The target is a DUF3572 family protein from Devosiaceae.

Target sequence: MRRPMRVKLSLMCERNETLVLADAGIDYLASDPGELSLFLGATGYDVQGFRDALGSEELARAVLDYFASNEPVLLAMCANRGISVARFMGCWHANNRTM

Starting binder sequence: NVLKEMKRILEEALKEMNPEQLKELKAKLKAAIRRYKSAYIKESAGMGPEEKKELAKELMERLFIKLFIAALKIARKNQ

Predicted structure:
């Protein structure tokens, strides 16, 4: 029976993947003040809240939601960071299915 | 206004850094400054003095935002 190992690996990949993609998204937002400011306004984080949440799964999900809800920004980030749109959206969909 | 808050929070993060964290931040800053200088030289070709000043201001703001994010990530590593 191999189900326990598959479940464990799946959970690690999904959580780890969310954090990896969110980190790439944050690096894109750091490209200039306008991008980061738009993110903060859209998500309701102030700068202190953003600092406090950095590295958390909660912030990572908020970053993915931001890009998933804004296709032009998503496409730009994916092109800039070398991430396939399918990979990003697959992770976002997986997060929303398990919740 | 967002930039002012970022400056304040960056100062707080710097106060909390240990020598190893400061060394890592300094290395990232040196790399970012090198990229800034290269971009300035390339983009300023043919510009007048006022255009050069505006370009320098824009590039410094971009450098600051990258430094801000780098600092927050470095400070978080020891949490």
């Amino acid at each position: 029976m191999r189900r326990p190992m598959r479940v464990k690996l799946s959970l690690m990949c999904e959580r780890n993947e969310t954090l990896v993609l969110a980190d790439a998204g944050i690096d894109y937002l750091a490209s200039d003040p306008g991008e980061l400011s738009l993110f903060l306004g859209a998500t309701g984080y102030d700068v202190q809240g953003f600092r406090d949440a950095l590295g958390s799964e909660e912030l990572a999900r908020a970053v993915l939601d931001y890009f998933a809800s804004n296709e032009p920004v998503l496409l730009a980030m994916c092109a800039n960071r070398g991430i396939s749109v399918a990979r990003f959206m697959g992770c976002w969909h997986a997060n929303n299915r398990t919740m | 206004n967002v930039l002012k808050e970022m400056k304040r929070i960056l100062e707080e993060a710097l106060k909390e850094m240990n020598p190893e964290q400061l060394k890592e931040l300094k290395a990232k800053l040196k790399a970012a400054i090198r990229r800034y200088k290269s971009a300035y030289i390339k983009e300023s070709a043919g510009m007048g003095p006022e255009e050069k000043k505006e370009l320098a201001k824009e590039l410094m703001e971009r450098l600051f935002i990258k430094l801000f994010i780098a600092a927050l990530k470095i400070a978080r590593k020891n949490q």

All structures here are predicted, and the effect of each sequence change is inferred from those models rather than measured.

Round 1 combines V2N, M6L and F68L, and the variant ranks far lower than the parent sequence. In the parent, the binder's Met6 rests against the target's Leu36 and Val47, Phe68 also leans on Val47, and Val2 skims Ser37, Leu40 and Val47. The variant cannot be placed reliably on the target, so there are no new contacts to compare. The mutations may jointly weaken this largely hydrophobic patch, but none can be singled out, and all are dropped.

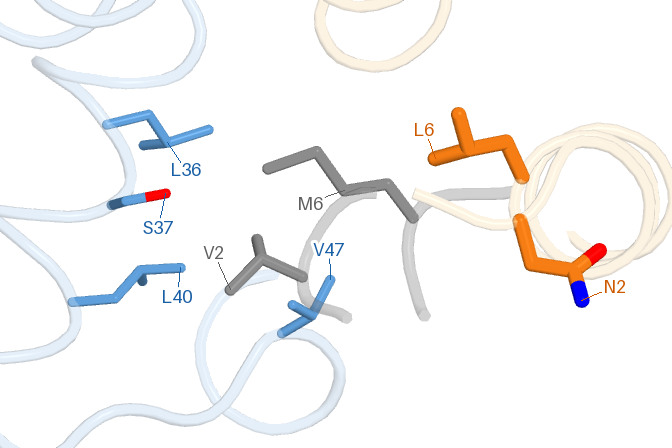
M6L and V2N, with the variant laid onto the parent's pose near target Leu36, Ser37, Leu40 and Val47; old side chains are gray, new ones orange and target residues blue. Only one of the repeated predictions is pictured each time, with dashes for its possible hydrogen bonds; the text goes by what most predictions agree on, which may be fewer bonds.

Round 2 brings E12D, R62T and F68M, which together are expected to reduce affinity sharply. The binder's Glu12 had formed a salt bridge with target Arg51, Arg62 had grazed Ser31 and Asp32, and Phe68 had lain against Val47. Again the binding mode is uncertain. Both rejected sets replace Phe68, which hints that its ring matters, although the accompanying mutations could equally be responsible.

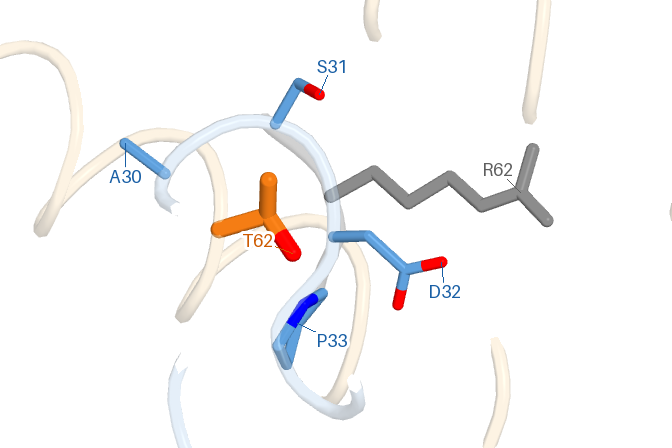
R62T beside target Ala30, Ser31, Asp32 and Pro33.

In round 3, L72V lowers predicted affinity. Leu72, on the binder's third helix, reaches the target's Phe50, Arg51 and Leu54, whereas the shorter valine loses Phe50. Elsewhere in the binder, Phe68 shifts from Val47 to Arg51 and Lys66 pairs with target Asp27, but Glu12 and Glu16 both lose their salt bridges to Arg51. The cost may lie as much in that lost charge pairing as in the smaller side chain. Leucine stays.

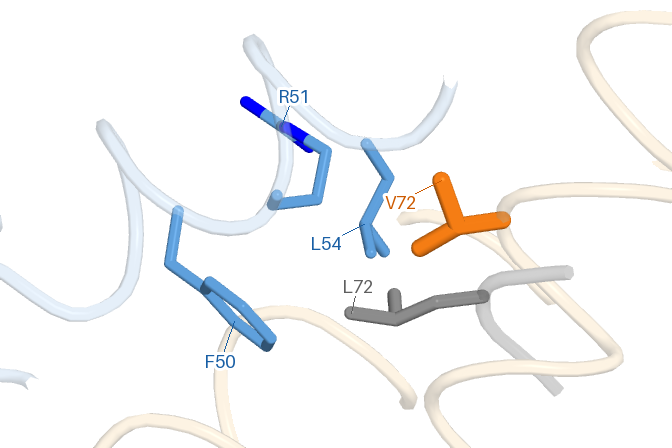
L72V with target Phe50, Arg51 and Leu54.

Round 4 makes E61K, and the ranking is essentially unchanged. Glutamate and lysine alike only brush the target's Pro33, so the charge reversal probably lies too far toward the rim to matter. The parent is kept.

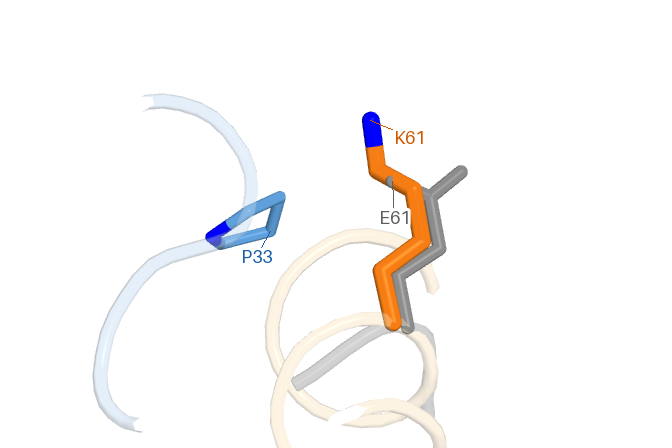
E61K near target Pro33.

With E12F in round 5, predicted affinity decreases. Phenylalanine cannot replace Glu12's salt bridge to target Arg51, and it finds no lasting contact of its own. The binder's Glu16, a turn farther along the first helix, loses its bridge as well. This likely leaves the arginine short of an acidic partner, and the mutation is discarded.

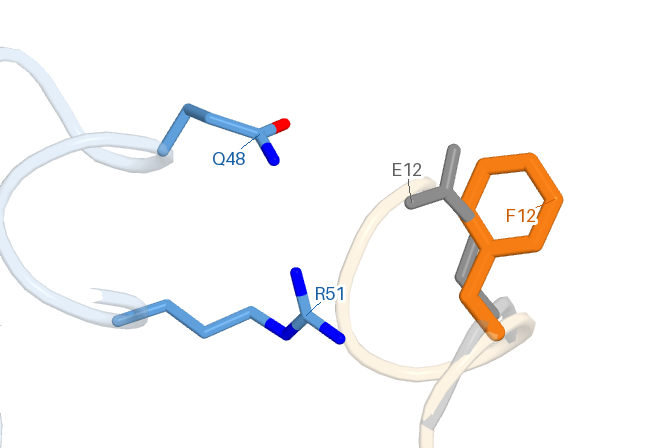
E12F near target Gln48 and Arg51.

Round 6 tries E12K, which ranks lower than the parent. The salt bridge gives way to a glancing contact between the lysine and target Arg51, both positively charged, and the binder's Leu72 slips off Phe50. Neither an aromatic nor a basic residue seems to supply what the acid does here, so Glu12 remains.

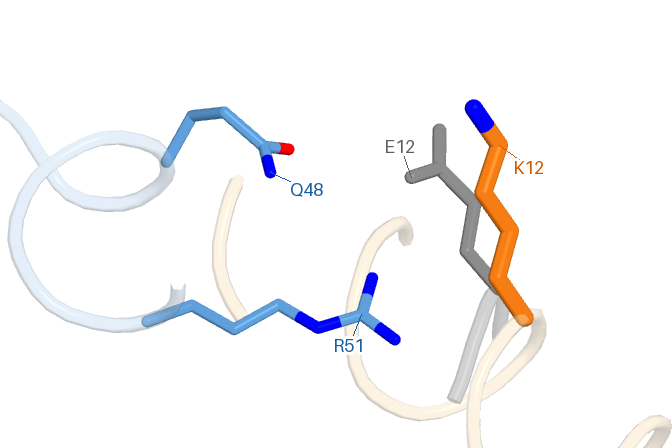
E12K near target Gln48 and Arg51.

In round 7, E61Q leaves predicted affinity about where it was. Glutamine makes the same marginal contact with target Pro33 as glutamate. Acidic, basic and neutral side chains have now fared alike at this position, and the parent stands.

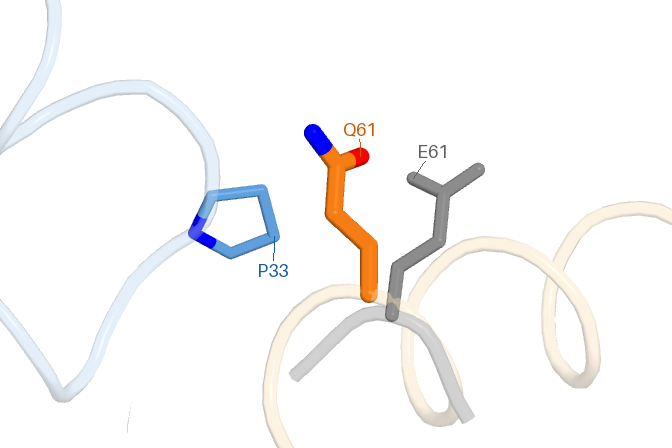
E61Q near target Pro33.

Round 8 introduces V2M, which is expected to enhance affinity. Valine only skimmed the target's Ser37, Leu40 and Val47, but methionine settles against Pro33, Leu36, Ser37 and Leu40. Its long, flexible side chain appears to cover a mostly nonpolar surface that valine is too short to fill. The binder's Arg8 also gains a hydrogen bond to target Gln48. This variant becomes the parent sequence.

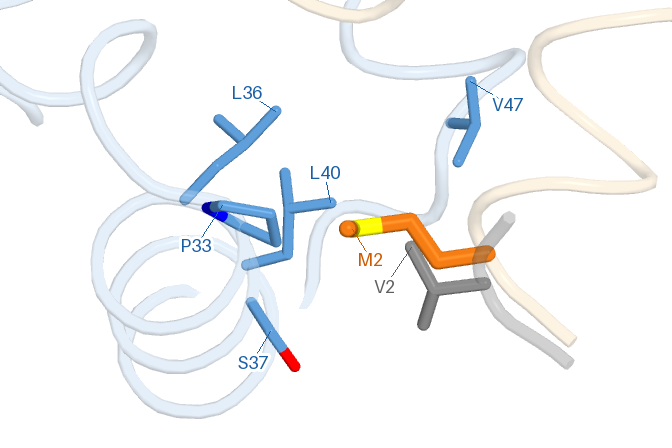
V2M with target Pro33, Leu36, Ser37, Leu40 and Val47.

Predicted affinity increases with I9V in round 9. Valine touches the same target residues as isoleucine, namely Val47, Gln48 and Arg51, while the binder's Glu12 loses its bridge to Arg51 and Leu72 loses Leu54. These contacts do not explain the gain, though they show that the Glu12 bridge is not indispensable in every setting. Val9 is carried forward.

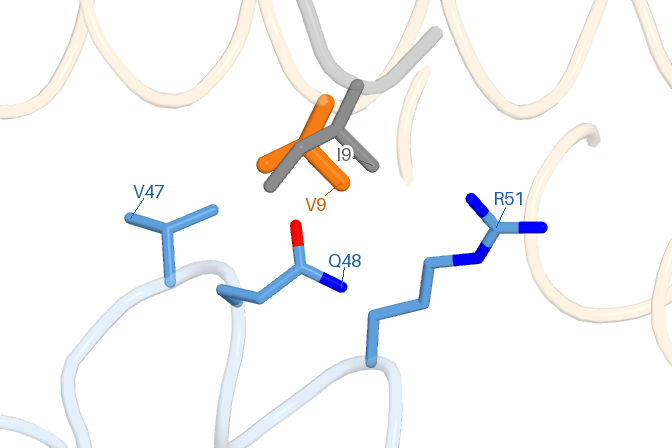
I9V with target Val47, Gln48 and Arg51.

Round 10 tests R76K, and the variant ranks level with the parent. Arg76, near the end of the binder's third helix, lies against the target's Leu54 and Gly55. Lysine keeps Leu54 and hydrogen-bonds to the backbone of Arg51 and Asp52, and the bridge from binder Glu12 to Arg51 returns. The extra polar contacts bring no evident net benefit, and the mutation is not adopted.

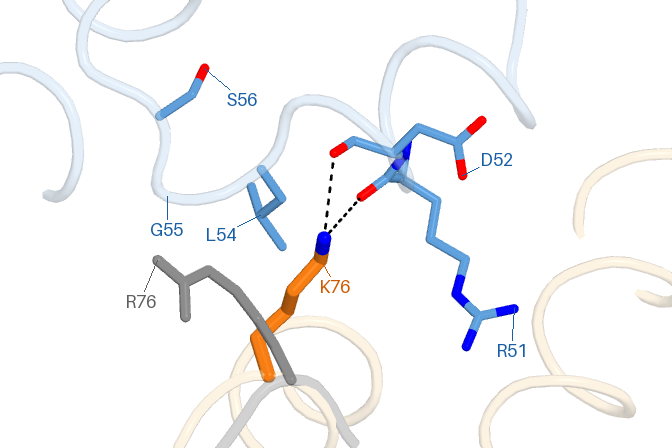
R76K with target Arg51, Asp52, Leu54, Gly55 and Ser56.

Round 11 joins A13D, K73R and R76K, and the combination ranks higher. Ala13 scarcely reached target Arg51, whereas aspartate forms a salt bridge with it, and the bridge from binder Glu16 disappears. Arg73 keeps the lysine's salt bridges to the target's Asp23 and Asp27 and adds a hydrogen bond to the Asp23 backbone. Lys76 again binds the backbone of Arg51 and Asp52, although its charge sits close to that of Arg51.

Around these sites, the binder's Met2, Lys66 and Leu72 pick up contacts with Leu36, Ser31 and Leu54 respectively, while Ile69 loses Ala30. Since R76K alone made little difference, A13D and K73R are the likelier contributors, but their effects cannot be separated and the mutations may cooperate. All three enter the parent sequence.

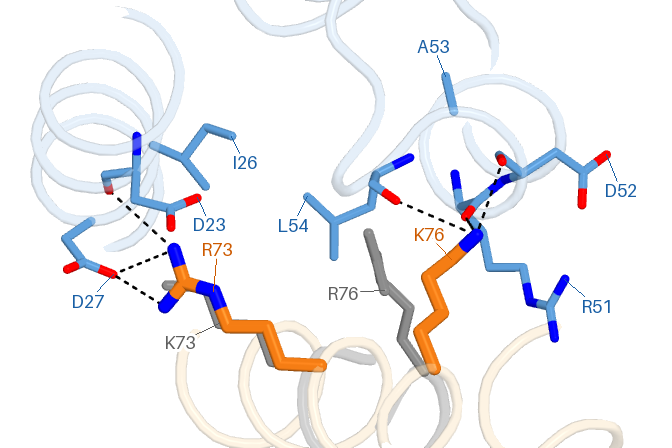
R76K and K73R with target Asp23, Ile26, Asp27, Arg51, Asp52, Ala53 and Leu54.

R62Q, in round 12, has no appreciable effect on predicted affinity. Glutamine rests against target Ser31 as arginine did, while the binder's Lys66 gains a hydrogen bond to that serine and Leu72 loses Phe50. The contact with Ser31 seems not to need a positive charge. The parent keeps Arg62.

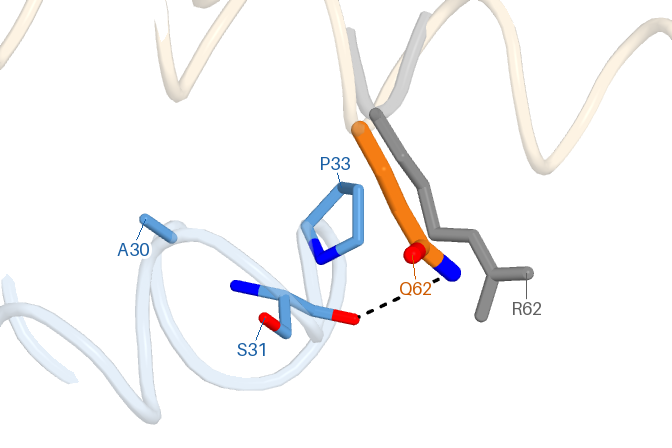
R62Q with target Ala30, Ser31 and Pro33.

Round 13 makes E5D, which ranks about the same as the parent. Both acids lie against the target's Val47, and neither makes a salt bridge across the interface, so there is probably little to lose by shortening the side chain. Glu5 is retained.

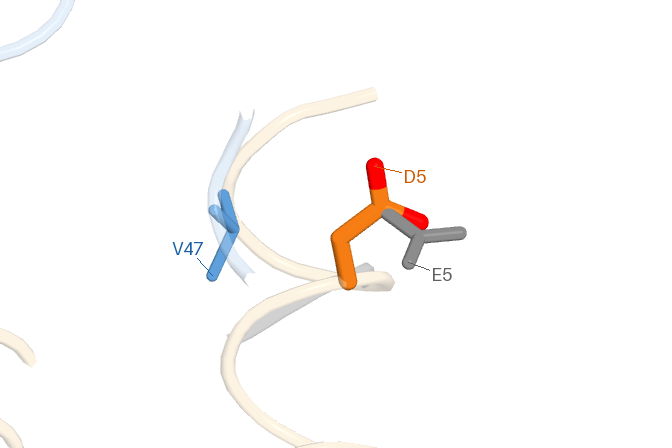
E5D beside target Val47.

Round 14 returns to L72V, and predicted affinity increases. As in round 3, valine gives up the target's Phe50 while keeping Arg51 and Leu54, and the binder's Phe68 gains contact with Arg51. Binder Arg62 also reaches Pro33, while Val9 loses Val47, Arg73 loses its backbone hydrogen bond to Asp23, and Lys76 stops leaning on Leu54.

The notable difference is that no salt bridge to Arg51 is lost this time. With binder Asp13 now holding the arginine, the interface may be able to profit from a rearrangement that earlier came at a price. That is only an inference, since the parent has changed at several positions. Val72 is carried forward.

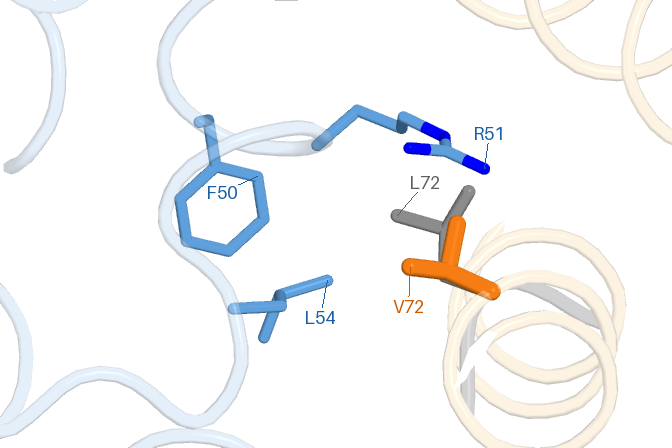
L72V with target Phe50, Arg51 and Leu54.

In round 15, E58N leaves the ranking much the same. Neither residue makes a persistent contact with the target, which fits the lack of response to removing the charge. The parent is unchanged.

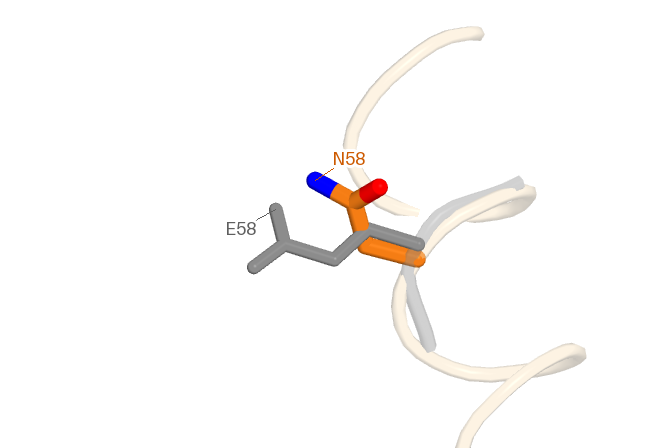
E58N, with no target residue close enough to be drawn.

Round 16 repeats R62Q on the current parent, with no real shift in predicted affinity. Glutamine preserves the arginine's contact with target Ser31, including a backbone hydrogen bond, but no longer touches Pro33. The binder's Val9 regains Val47 and Lys66 loses its close fit against Ser31. These small exchanges appear to balance, and Arg62 stays.

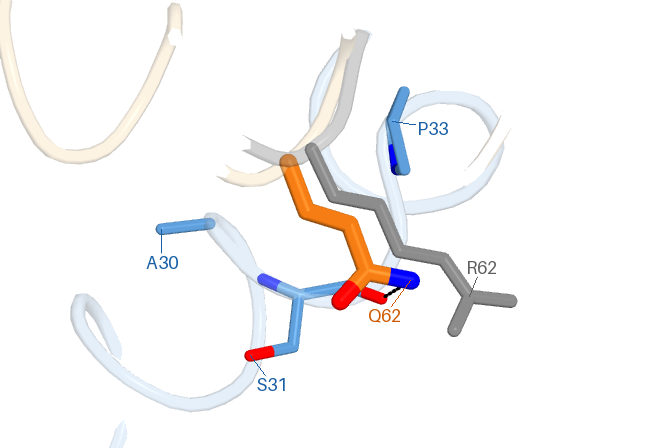
R62Q with target Ala30, Ser31 and Pro33.

Round 17 revisits E5D, and the variant ranks alongside the parent. Aspartate keeps the contact with target Val47, which the binder's Val9 also recovers. Either acid seems adequate, and the mutation is not taken up.

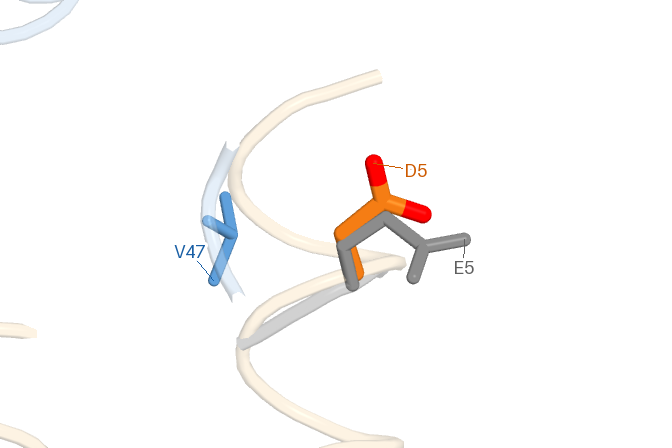
E5D beside target Val47.

The best design is therefore the one from round 14, carrying V2M, I9V, A13D, L72V, K73R and R76K. It ranks far higher than the starting binder, and its interface is predicted with confidence.

Final binder sequence: NMLKEMKRVLEEDLKEMNPEQLKELKAKLKAAIRRYKSAYIKESAGMGPEEKKELAKELMERLFIKLFIAAVRIAKKNQ

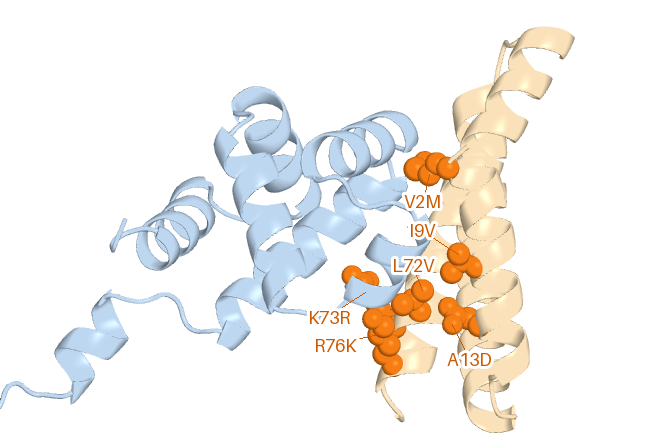
The final complex, with the target in pale blue, the binder in pale orange and the side chains that differ from the start as orange spheres.

For this target, the predictions favor a binder whose first and third helices present a nonpolar face bordered by complementary charges. Position 2 does better with long, flexible methionine than with valine, covering the target's Pro33, Leu36, Ser37 and Leu40. The binder's Met6 and Phe68 meet Val47, with the ring also reaching Phe50 and Arg51, while Ile65 and Ile69 cover the patch around Ile26, Ala30 and Pro33. More bulk is not always favored: valine is preferred to isoleucine at position 9, and to leucine at position 72, though only in the later background that includes Asp13.

Among the charges, the models favor an acid on the first helix facing target Arg51, ultimately Asp13, and a basic residue at position 73 facing the target's Asp23 and Asp27. Binder Lys76 reaches the backbone around Arg51, and Arg62 and Lys66 hydrogen-bond to Ser31, but arginine at 76 and glutamine at 62 ranked comparably when compared directly. Binder positions 5, 58 and 61 tolerate the polar substitutions tried. The predictions argue against an aromatic or basic residue in place of Glu12, and suggest caution in replacing Phe68 or Met6, although those two were only ever changed alongside other mutations.